# Side-chain changes in a minibinder against FliE

The target was the flagellar hook-basal body complex protein FliE from Bacillota.

Target sequence: MNITNLKPFSSVLPAGTGEKTEAPATQKQAQAFGDFLKEALHKVNTMQLDAEKMAADFTVGKDVQLHEVIIATEKATLALQLTMQIRNKAIDAYQEIMRMQI

Starting minibinder: DDDDDDDLQRQLQKFRSLLRALVAAYRSGSSSSSSILSILERAARFLREVAKEPDDDDDDIERELRFMLRRQAIALEAISSAIRNN

Modelled complex:
Amino acid sequence: MNITNLKPFSSVLPAGTGEKTEAPATQKQAQAFGDFLKEALHKVNTMQLDAEKMAADFTVGKDVQLHEVIIATEKATLALQLTMQIRNKAIDAYQEIMRMQI
Amino acid sequence: DDDDDDDLQRQLQKFRSLLRALVAAYRSGSSSSSSILSILERAARFLREVAKEPDDDDDDIERELRFMLRRQAIALEAISSAIRNN
């Protein structure tokens, strides 16, 4: 019976070693996801700027048709919707993980 | 809770449906300029209403989104003015 080995079970070490439950990998995953969202928003902004340039070209009589501007605008809005859906799904998944920490 | 997020997605889907209807009307060649203007002006007004509803709980992403929507509305209004002046 190895009773002396039972004392290390524990995360009862008062030196705070067991109290550091934050995992660096979890923080890395959160950082990487934040970077992904920033990149996705940058792409949406680029698509919006492209649509805005087409709108400006249309208003000054350049060779841009109305439907081309509207299609570009609709695509930028779709990309924005998808980015928000991805963000919301990630938040939901994170909240589900936090609820499972029992 | 995602009730506010569902409203925004639903509103953006309506906006996109108006834009799709506009493209279809324009390509058919049967729609008048006043018809096209009416749809454009409705879409821009709708988008300004969506962008005008600031929430103190909005995070940075939601605030950036509202800014983008306001810019889109301004662009649609410029297009409407160009068509009206023609």

All structures and outcomes described here were computed by structure prediction rather than measured, and real binding may differ.

## Trial 1: R16V and L22Q

The starting design was the first parent sequence, meaning the best design so far. In its first helix, Arg16 lay against the target's Glu74, Thr77 and Leu78, forming a salt bridge with Glu74 and a hydrogen bond with Gln81, while Leu22 touched the target's Ile70. Together, R16V and L22Q were predicted to be very harmful. Val16 retained only Thr77 and Leu78, Gln22 found no stable partner, and the binder shifted. Either the lost polar bonds or the lost hydrophobic contact could have been responsible.

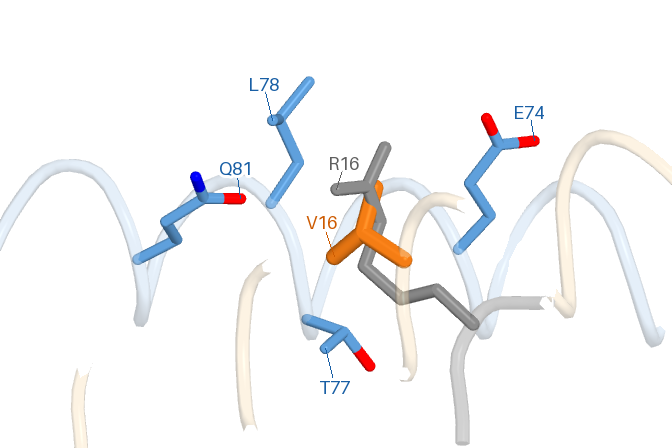
R16V near the target's Glu74, Thr77, Leu78 and Gln81, with the old side chain gray, the new one orange and target residues blue. Only one of the repeated predictions is pictured each time, with dashes for its possible hydrogen bonds; a bond that most other predictions lack is treated as absent in the text.

## Trial 2: L19I

The binder's Leu19, also in the first helix, rested on the target's Ile70, Thr73 and Glu74. With isoleucine there, the design ranked far lower. Ile19 reached only Glu74, and the binder's Leu12 and Phe15 lost hold of the target's Thr77 and Thr73, respectively. Isoleucine is as large as leucine but branches nearer the backbone, so shape probably mattered as well as hydrophobicity.

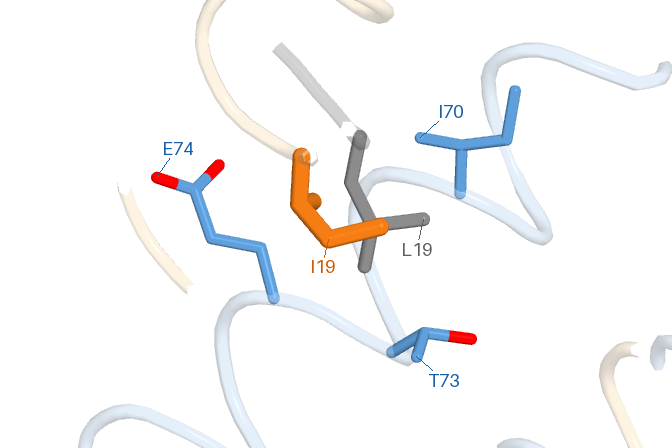
L19I beside the target's Ile70, Thr73 and Glu74.

## Trial 3: F15M and L69M

The binder's Phe15 covered the target's Thr73 and Thr77, whereas Leu69, in its third helix, had no lasting target contact. Methionine at both positions was predicted to diminish binding greatly. Met15 touched Thr77 alone, and Met69 reached the target's Leu80. A flexible chain may have been a poor substitute for the flat ring, although the two changes were not separated.

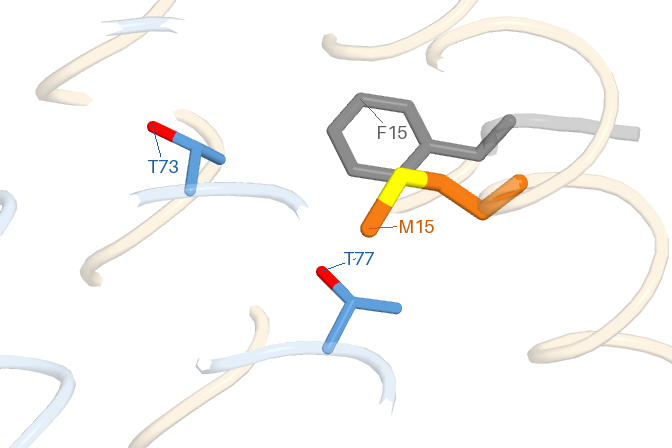
F15M with the target's Thr73 and Thr77.

## Trial 4: I79H

Ile79, in the binder's third helix, sat against a hydrophobic patch formed by the target's Ala55, Phe58 and Val69. The predicted effect of histidine was strongly negative. The variant could not be placed on the target with confidence, so its contacts were unknown. A bulky, polar ring plausibly suited this nonpolar site badly.

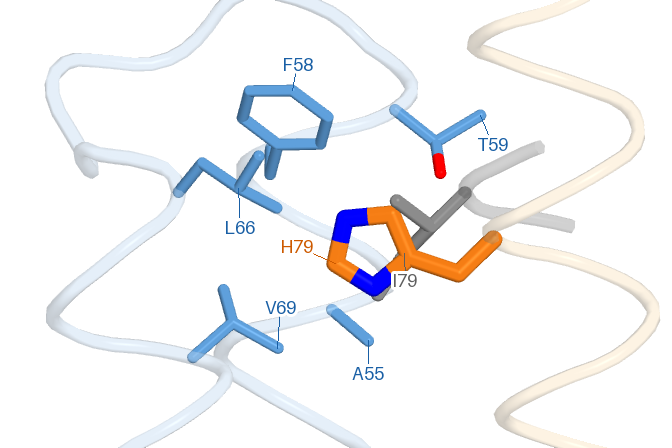
I79H among the target's Ala55, Phe58, Thr59, Leu66 and Val69.

## Trial 5: A82F

One turn further along, the binder's Ala82 touched the target's Thr59. Phenylalanine was predicted to be harmless but brought no clear gain, and the parent sequence was kept. Phe82 added a contact with the target's Phe58 while retaining Thr59. The position appeared to have room for a ring without needing one.

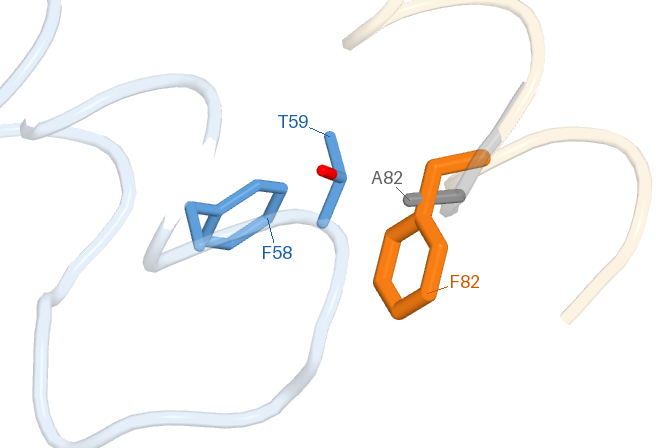
A82F next to the target's Phe58 and Thr59.

## Trial 6: Y26F and L76A

The binder's Tyr26 leaned on the target's Leu66 and His67, and its Leu76 only grazed the target's Ile70. The variant carrying Y26F and L76A was predicted to bind much worse. Phe26 kept Leu66 but lost His67, and Ala76 made no persistent contact. The missing hydroxyl may have mattered, or shortening Leu76 may have loosened the binder's own helical packing.

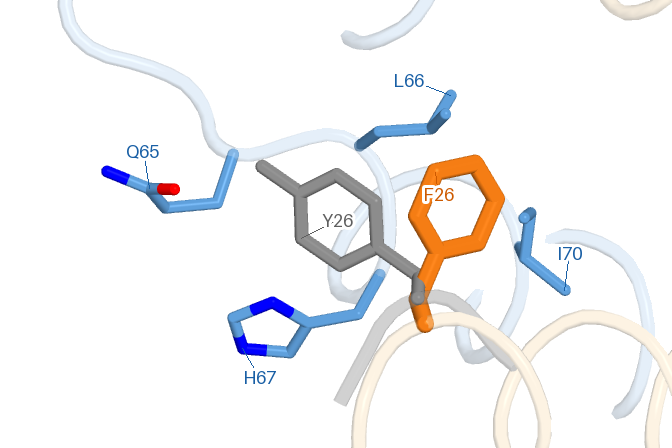
Y26F alongside the target's Gln65, Leu66, His67 and Ile70.

## Trial 7: D59S and E62L

Asp59, in a binder loop, formed a salt bridge with the target's Arg87, and Glu62, in the third helix, brushed the target's Met84 and Arg87. Replacing them with serine and leucine left the ranking essentially unchanged, so neither change was adopted. Ser59 only skimmed Arg87, as Leu62 did Met84. The salt bridge seemed dispensable, perhaps because water competes well for charges at the edge of an interface.

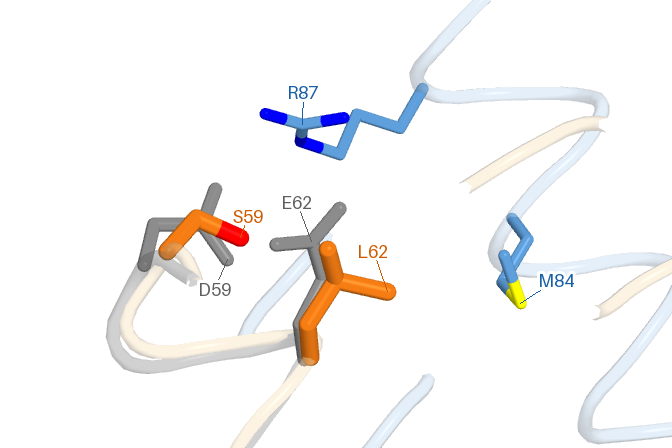
E62L and D59S near the target's Met84 and Arg87.

## Trial 8: L12A and F15L

The binder's Leu12 lay on the target's Thr77 and Gln81, a turn away from Phe15 on the target's Thr73 and Thr77. Shrinking them to alanine and leucine was predicted to be highly harmful. Ala12 held only Gln81 and Leu15 only Thr77. The pair probably left too little nonpolar bulk against the target helix, though the share of each change was unknown.

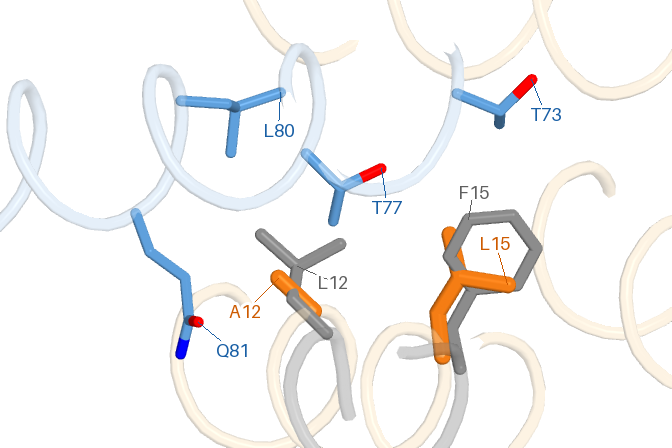
L12A and F15L facing the target's Thr73, Thr77, Leu80 and Gln81.

## Trial 9: F15G

This change removed the binder's Phe15 side chain from the target's Thr73 and Thr77 altogether. The design ranked much lower. Gly15 had no stable contact, and the neighbouring Leu12 lost the target's Thr77. All the replacements at this position had lacked the ring, which suggested that its bulk supported the surrounding packing. Glycine may also have destabilized the helix.

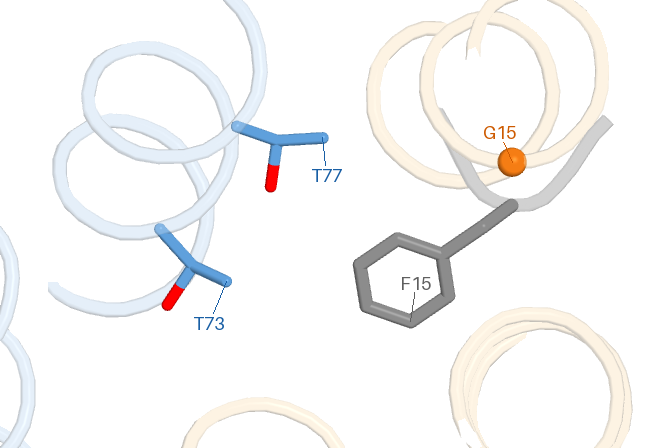
F15G opposite the target's Thr73 and Thr77.

## Trial 10: L19V and R71Y

The binder's Leu19, on the target's Ile70, Thr73 and Glu74, became valine, and its Arg71, salt-bridged to the target's Glu52, became tyrosine. The predicted effect was severely negative, and no reliable binding arrangement emerged. Valine branches near the backbone as isoleucine does and may have shared its problem, but tyrosine also removed a complementary charge.

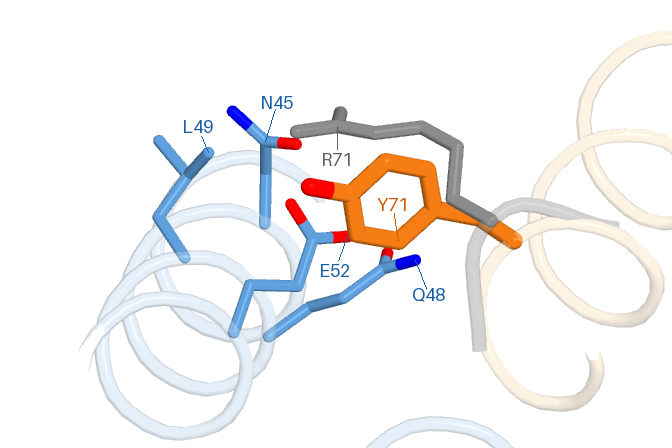
R71Y near the target's Asn45, Gln48, Leu49 and Glu52, with the variant laid onto the parent's pose.

## Trial 11: Y26V

Here the binder's Tyr26, which contacted the target's Leu66 and His67, was changed alone. Valine was predicted to be neutral, and the parent sequence stayed. Val26 touched both residues, so neither the ring nor its hydroxyl seemed necessary. This cast suspicion on L76A in trial 6, although Y26F was never tested alone.

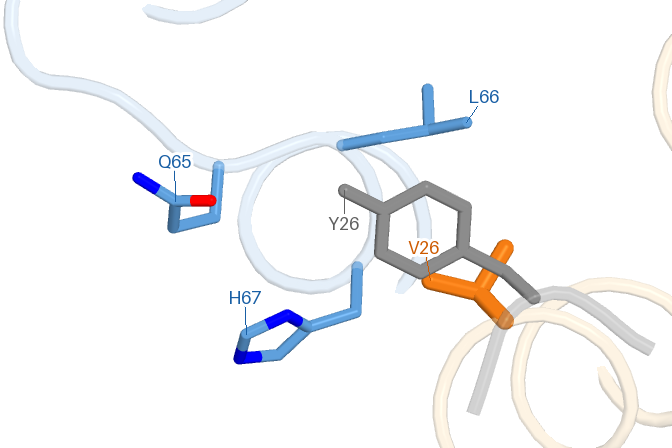
Y26V by the target's Gln65, Leu66 and His67.

## Trial 12: Q9L

Gln9, early in the binder's first helix, lay against the target's Gln81 and hydrogen-bonded to it through both side chain and backbone. The leucine variant ranked about level with the parent sequence and was not taken forward. Leu9 kept the bond from its backbone and touched the target's Gln81, Met84 and Gln85. Added packing may have offset the lost side-chain bonds.

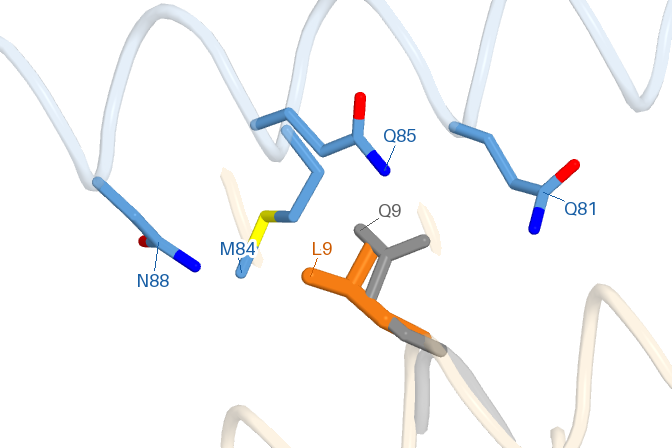
Q9L with the target's Gln81, Met84, Gln85 and Asn88.

## Trial 13: L22R

The binder's Leu22 made a hydrophobic contact with the target's Ile70. Arginine in its place was predicted to diminish binding. Arg22 had no steady partner, the binder moved, and its Leu19 slipped off the target's Thr73 and Glu74. The variant containing Gln22 had also shifted, which suggested that a nonpolar residue here helped to seat the helix.

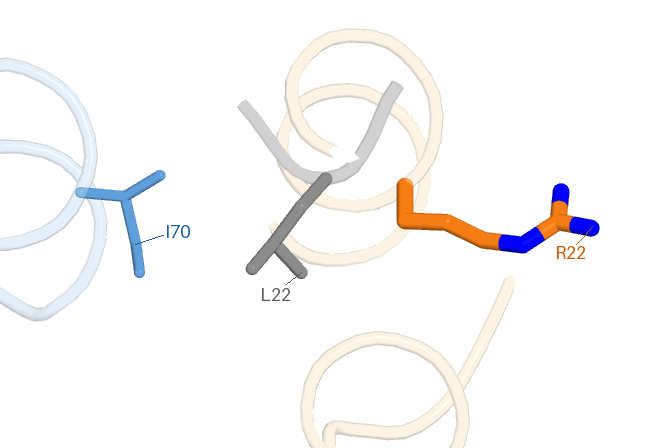
L22R beside the target's Ile70.

## Trial 14: V23L and A78E

The binder's Val23 rested on the target's Ile70 and Ile71, while Ala78 made only a glancing contact with the target's Thr59. V23L with A78E was predicted to bind about as well as the parent sequence, which was retained. Leu23 additionally reached the target's His67, and Glu78 remained marginal. The binder's Tyr26 lost the target's Leu66, so one contact may simply have been traded for another.

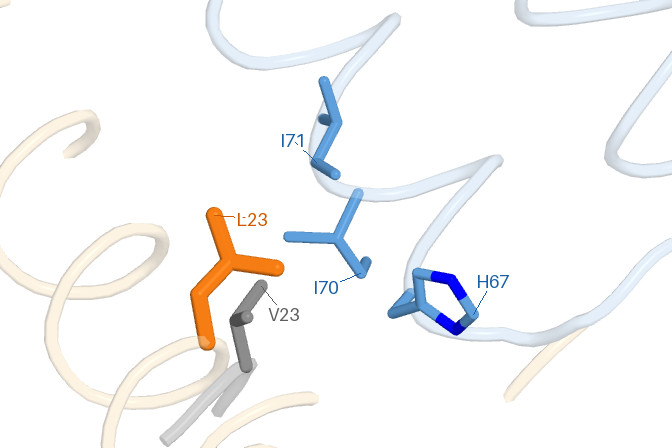
V23L against the target's His67, Ile70 and Ile71.

## Trial 15: I79V

The binder's Ile79, against the target's Ala55, Phe58 and Val69, was shortened to valine. This was predicted to boost binding, and the variant became the parent sequence. Val79 kept Ala55 and Phe58 but lost Val69, while the binder's distant Leu8 and Gln9 gained contact with the target's Met84. These contacts did not clearly explain the gain. A smaller nonpolar group may have fitted a tight site more easily, consistent with the result for histidine.

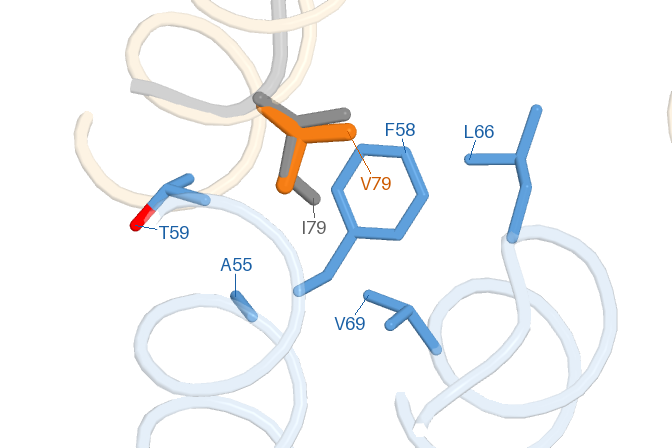
I79V among the target's Ala55, Phe58, Thr59, Leu66 and Val69.

## Trial 16: Q9L

In the new parent sequence, the binder's Gln9 hydrogen-bonded to the target's Gln81 and touched both Gln81 and Met84. Leucine was again predicted to make little difference, and glutamine was kept. Leu9 preserved the backbone bond and lay on the target's Gln81, Met84 and Gln85. The position thus appeared to accept either polar bonding or nonpolar packing.

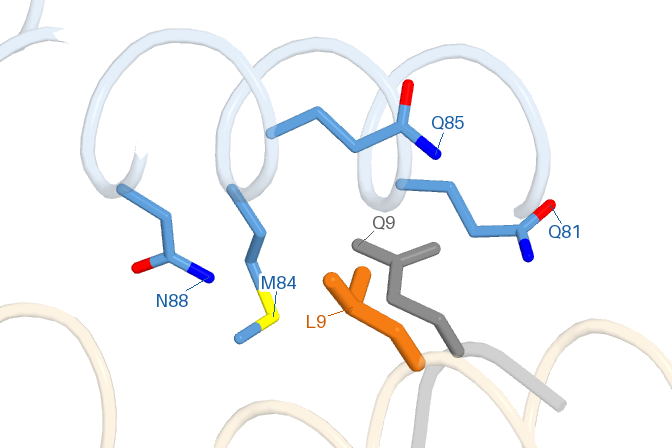
Q9L in the Val79 background, near the target's Gln81, Met84, Gln85 and Asn88.

## Trial 17: M68I and A75M

In the binder's third helix, Met68 contacted the target's Val44, Asn45 and Gln48, with a backbone hydrogen bond to Gln48, and Ala75 scarcely reached the target's Glu52 and Ala55. M68I and A75M together were predicted to be helpful, and both were carried forward. Ile68 lost the hydrogen bond but kept the packing and added the target's Leu80. Met75 extended across the target's Ala51, Glu52, Ala55 and Thr73, while the binder's Phe15 gave up Thr73. Filling the space beside Ala75 was a plausible cause, but neither change was tested alone.

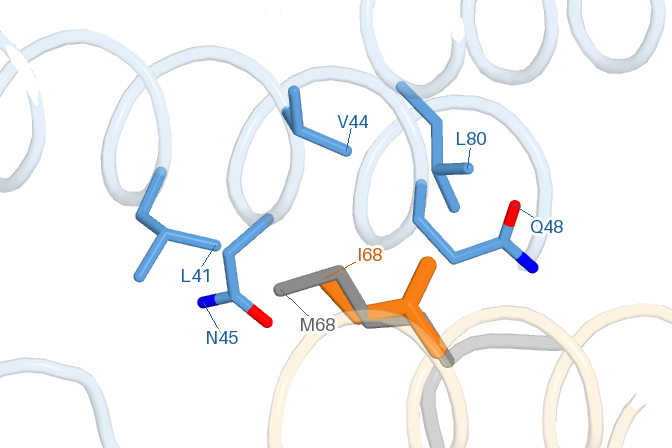
M68I with the target's Leu41, Val44, Asn45, Gln48 and Leu80.

## Trial 18: L19H and V79N

The binder's Leu19 lay on the target's Ile70, Thr73 and Glu74, and its Val79 on the target's Ala55 and Phe58. With histidine and asparagine at these positions, the design ranked far lower. The binder shifted, bringing His19 onto the target's Glu74, Thr77 and Leu78, while Asn79 hydrogen-bonded to Thr73. These contacts probably could not replace the hydrophobic packing lost on both helices.

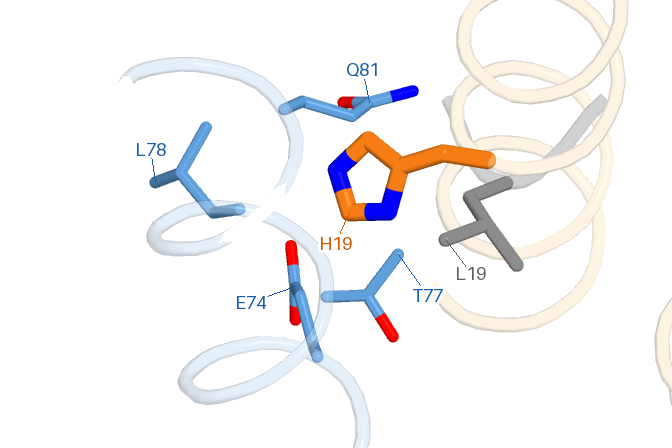
L19H near the target's Glu74, Thr77, Leu78 and Gln81, with the old binder laid onto the new pose.

## The final design

The best design came from trial 17 and carried M68I, A75M and I79V. It ranked higher than the starting design, and its interface was predicted with confidence.

Final sequence: DDDDDDDLQRQLQKFRSLLRALVAAYRSGSSSSSSILSILERAARFLREVAKEPDDDDDDIERELRFILRRQAIMLEAVSSAIRNN

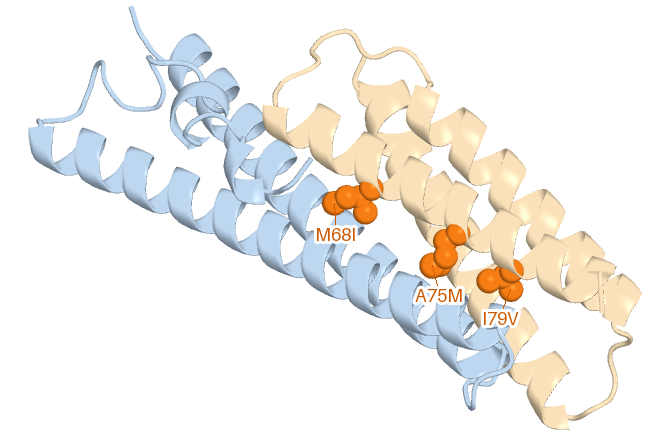
The whole final complex, with the target pale blue, the binder pale orange and side chains that differ from the start as orange spheres.

## What the predictions favored against FliE

The interface was carried by the binder's first and third helices. On the first, the predictions favored a large ring at position 15 against the target's Thr77, leucine at 19 against Ile70, Thr73 and Glu74, and a nonpolar residue at 22 against Ile70. The binder's Leu12, Arg16, Arg71 and Leu76 also seemed worth keeping, the arginines for their salt bridges to the target's Glu74 and Glu52, although each was changed only as part of a pair.

On the third helix, the predictions favored a small hydrophobic residue at 79 against the target's Ala55 and Phe58. They also favored isoleucine at 68, near the target's Val44 and Leu80, combined with methionine at 75, near its Ala51 and Ala55. Binder positions 9, 23, 26, 59, 62, 78 and 82 tolerated substitution without a clear predicted gain.

The changes to avoid, by these predictions, were polar or charged side chains at binder positions 19, 22 and 79, branching close to the backbone at 19, and loss of the ring at 15.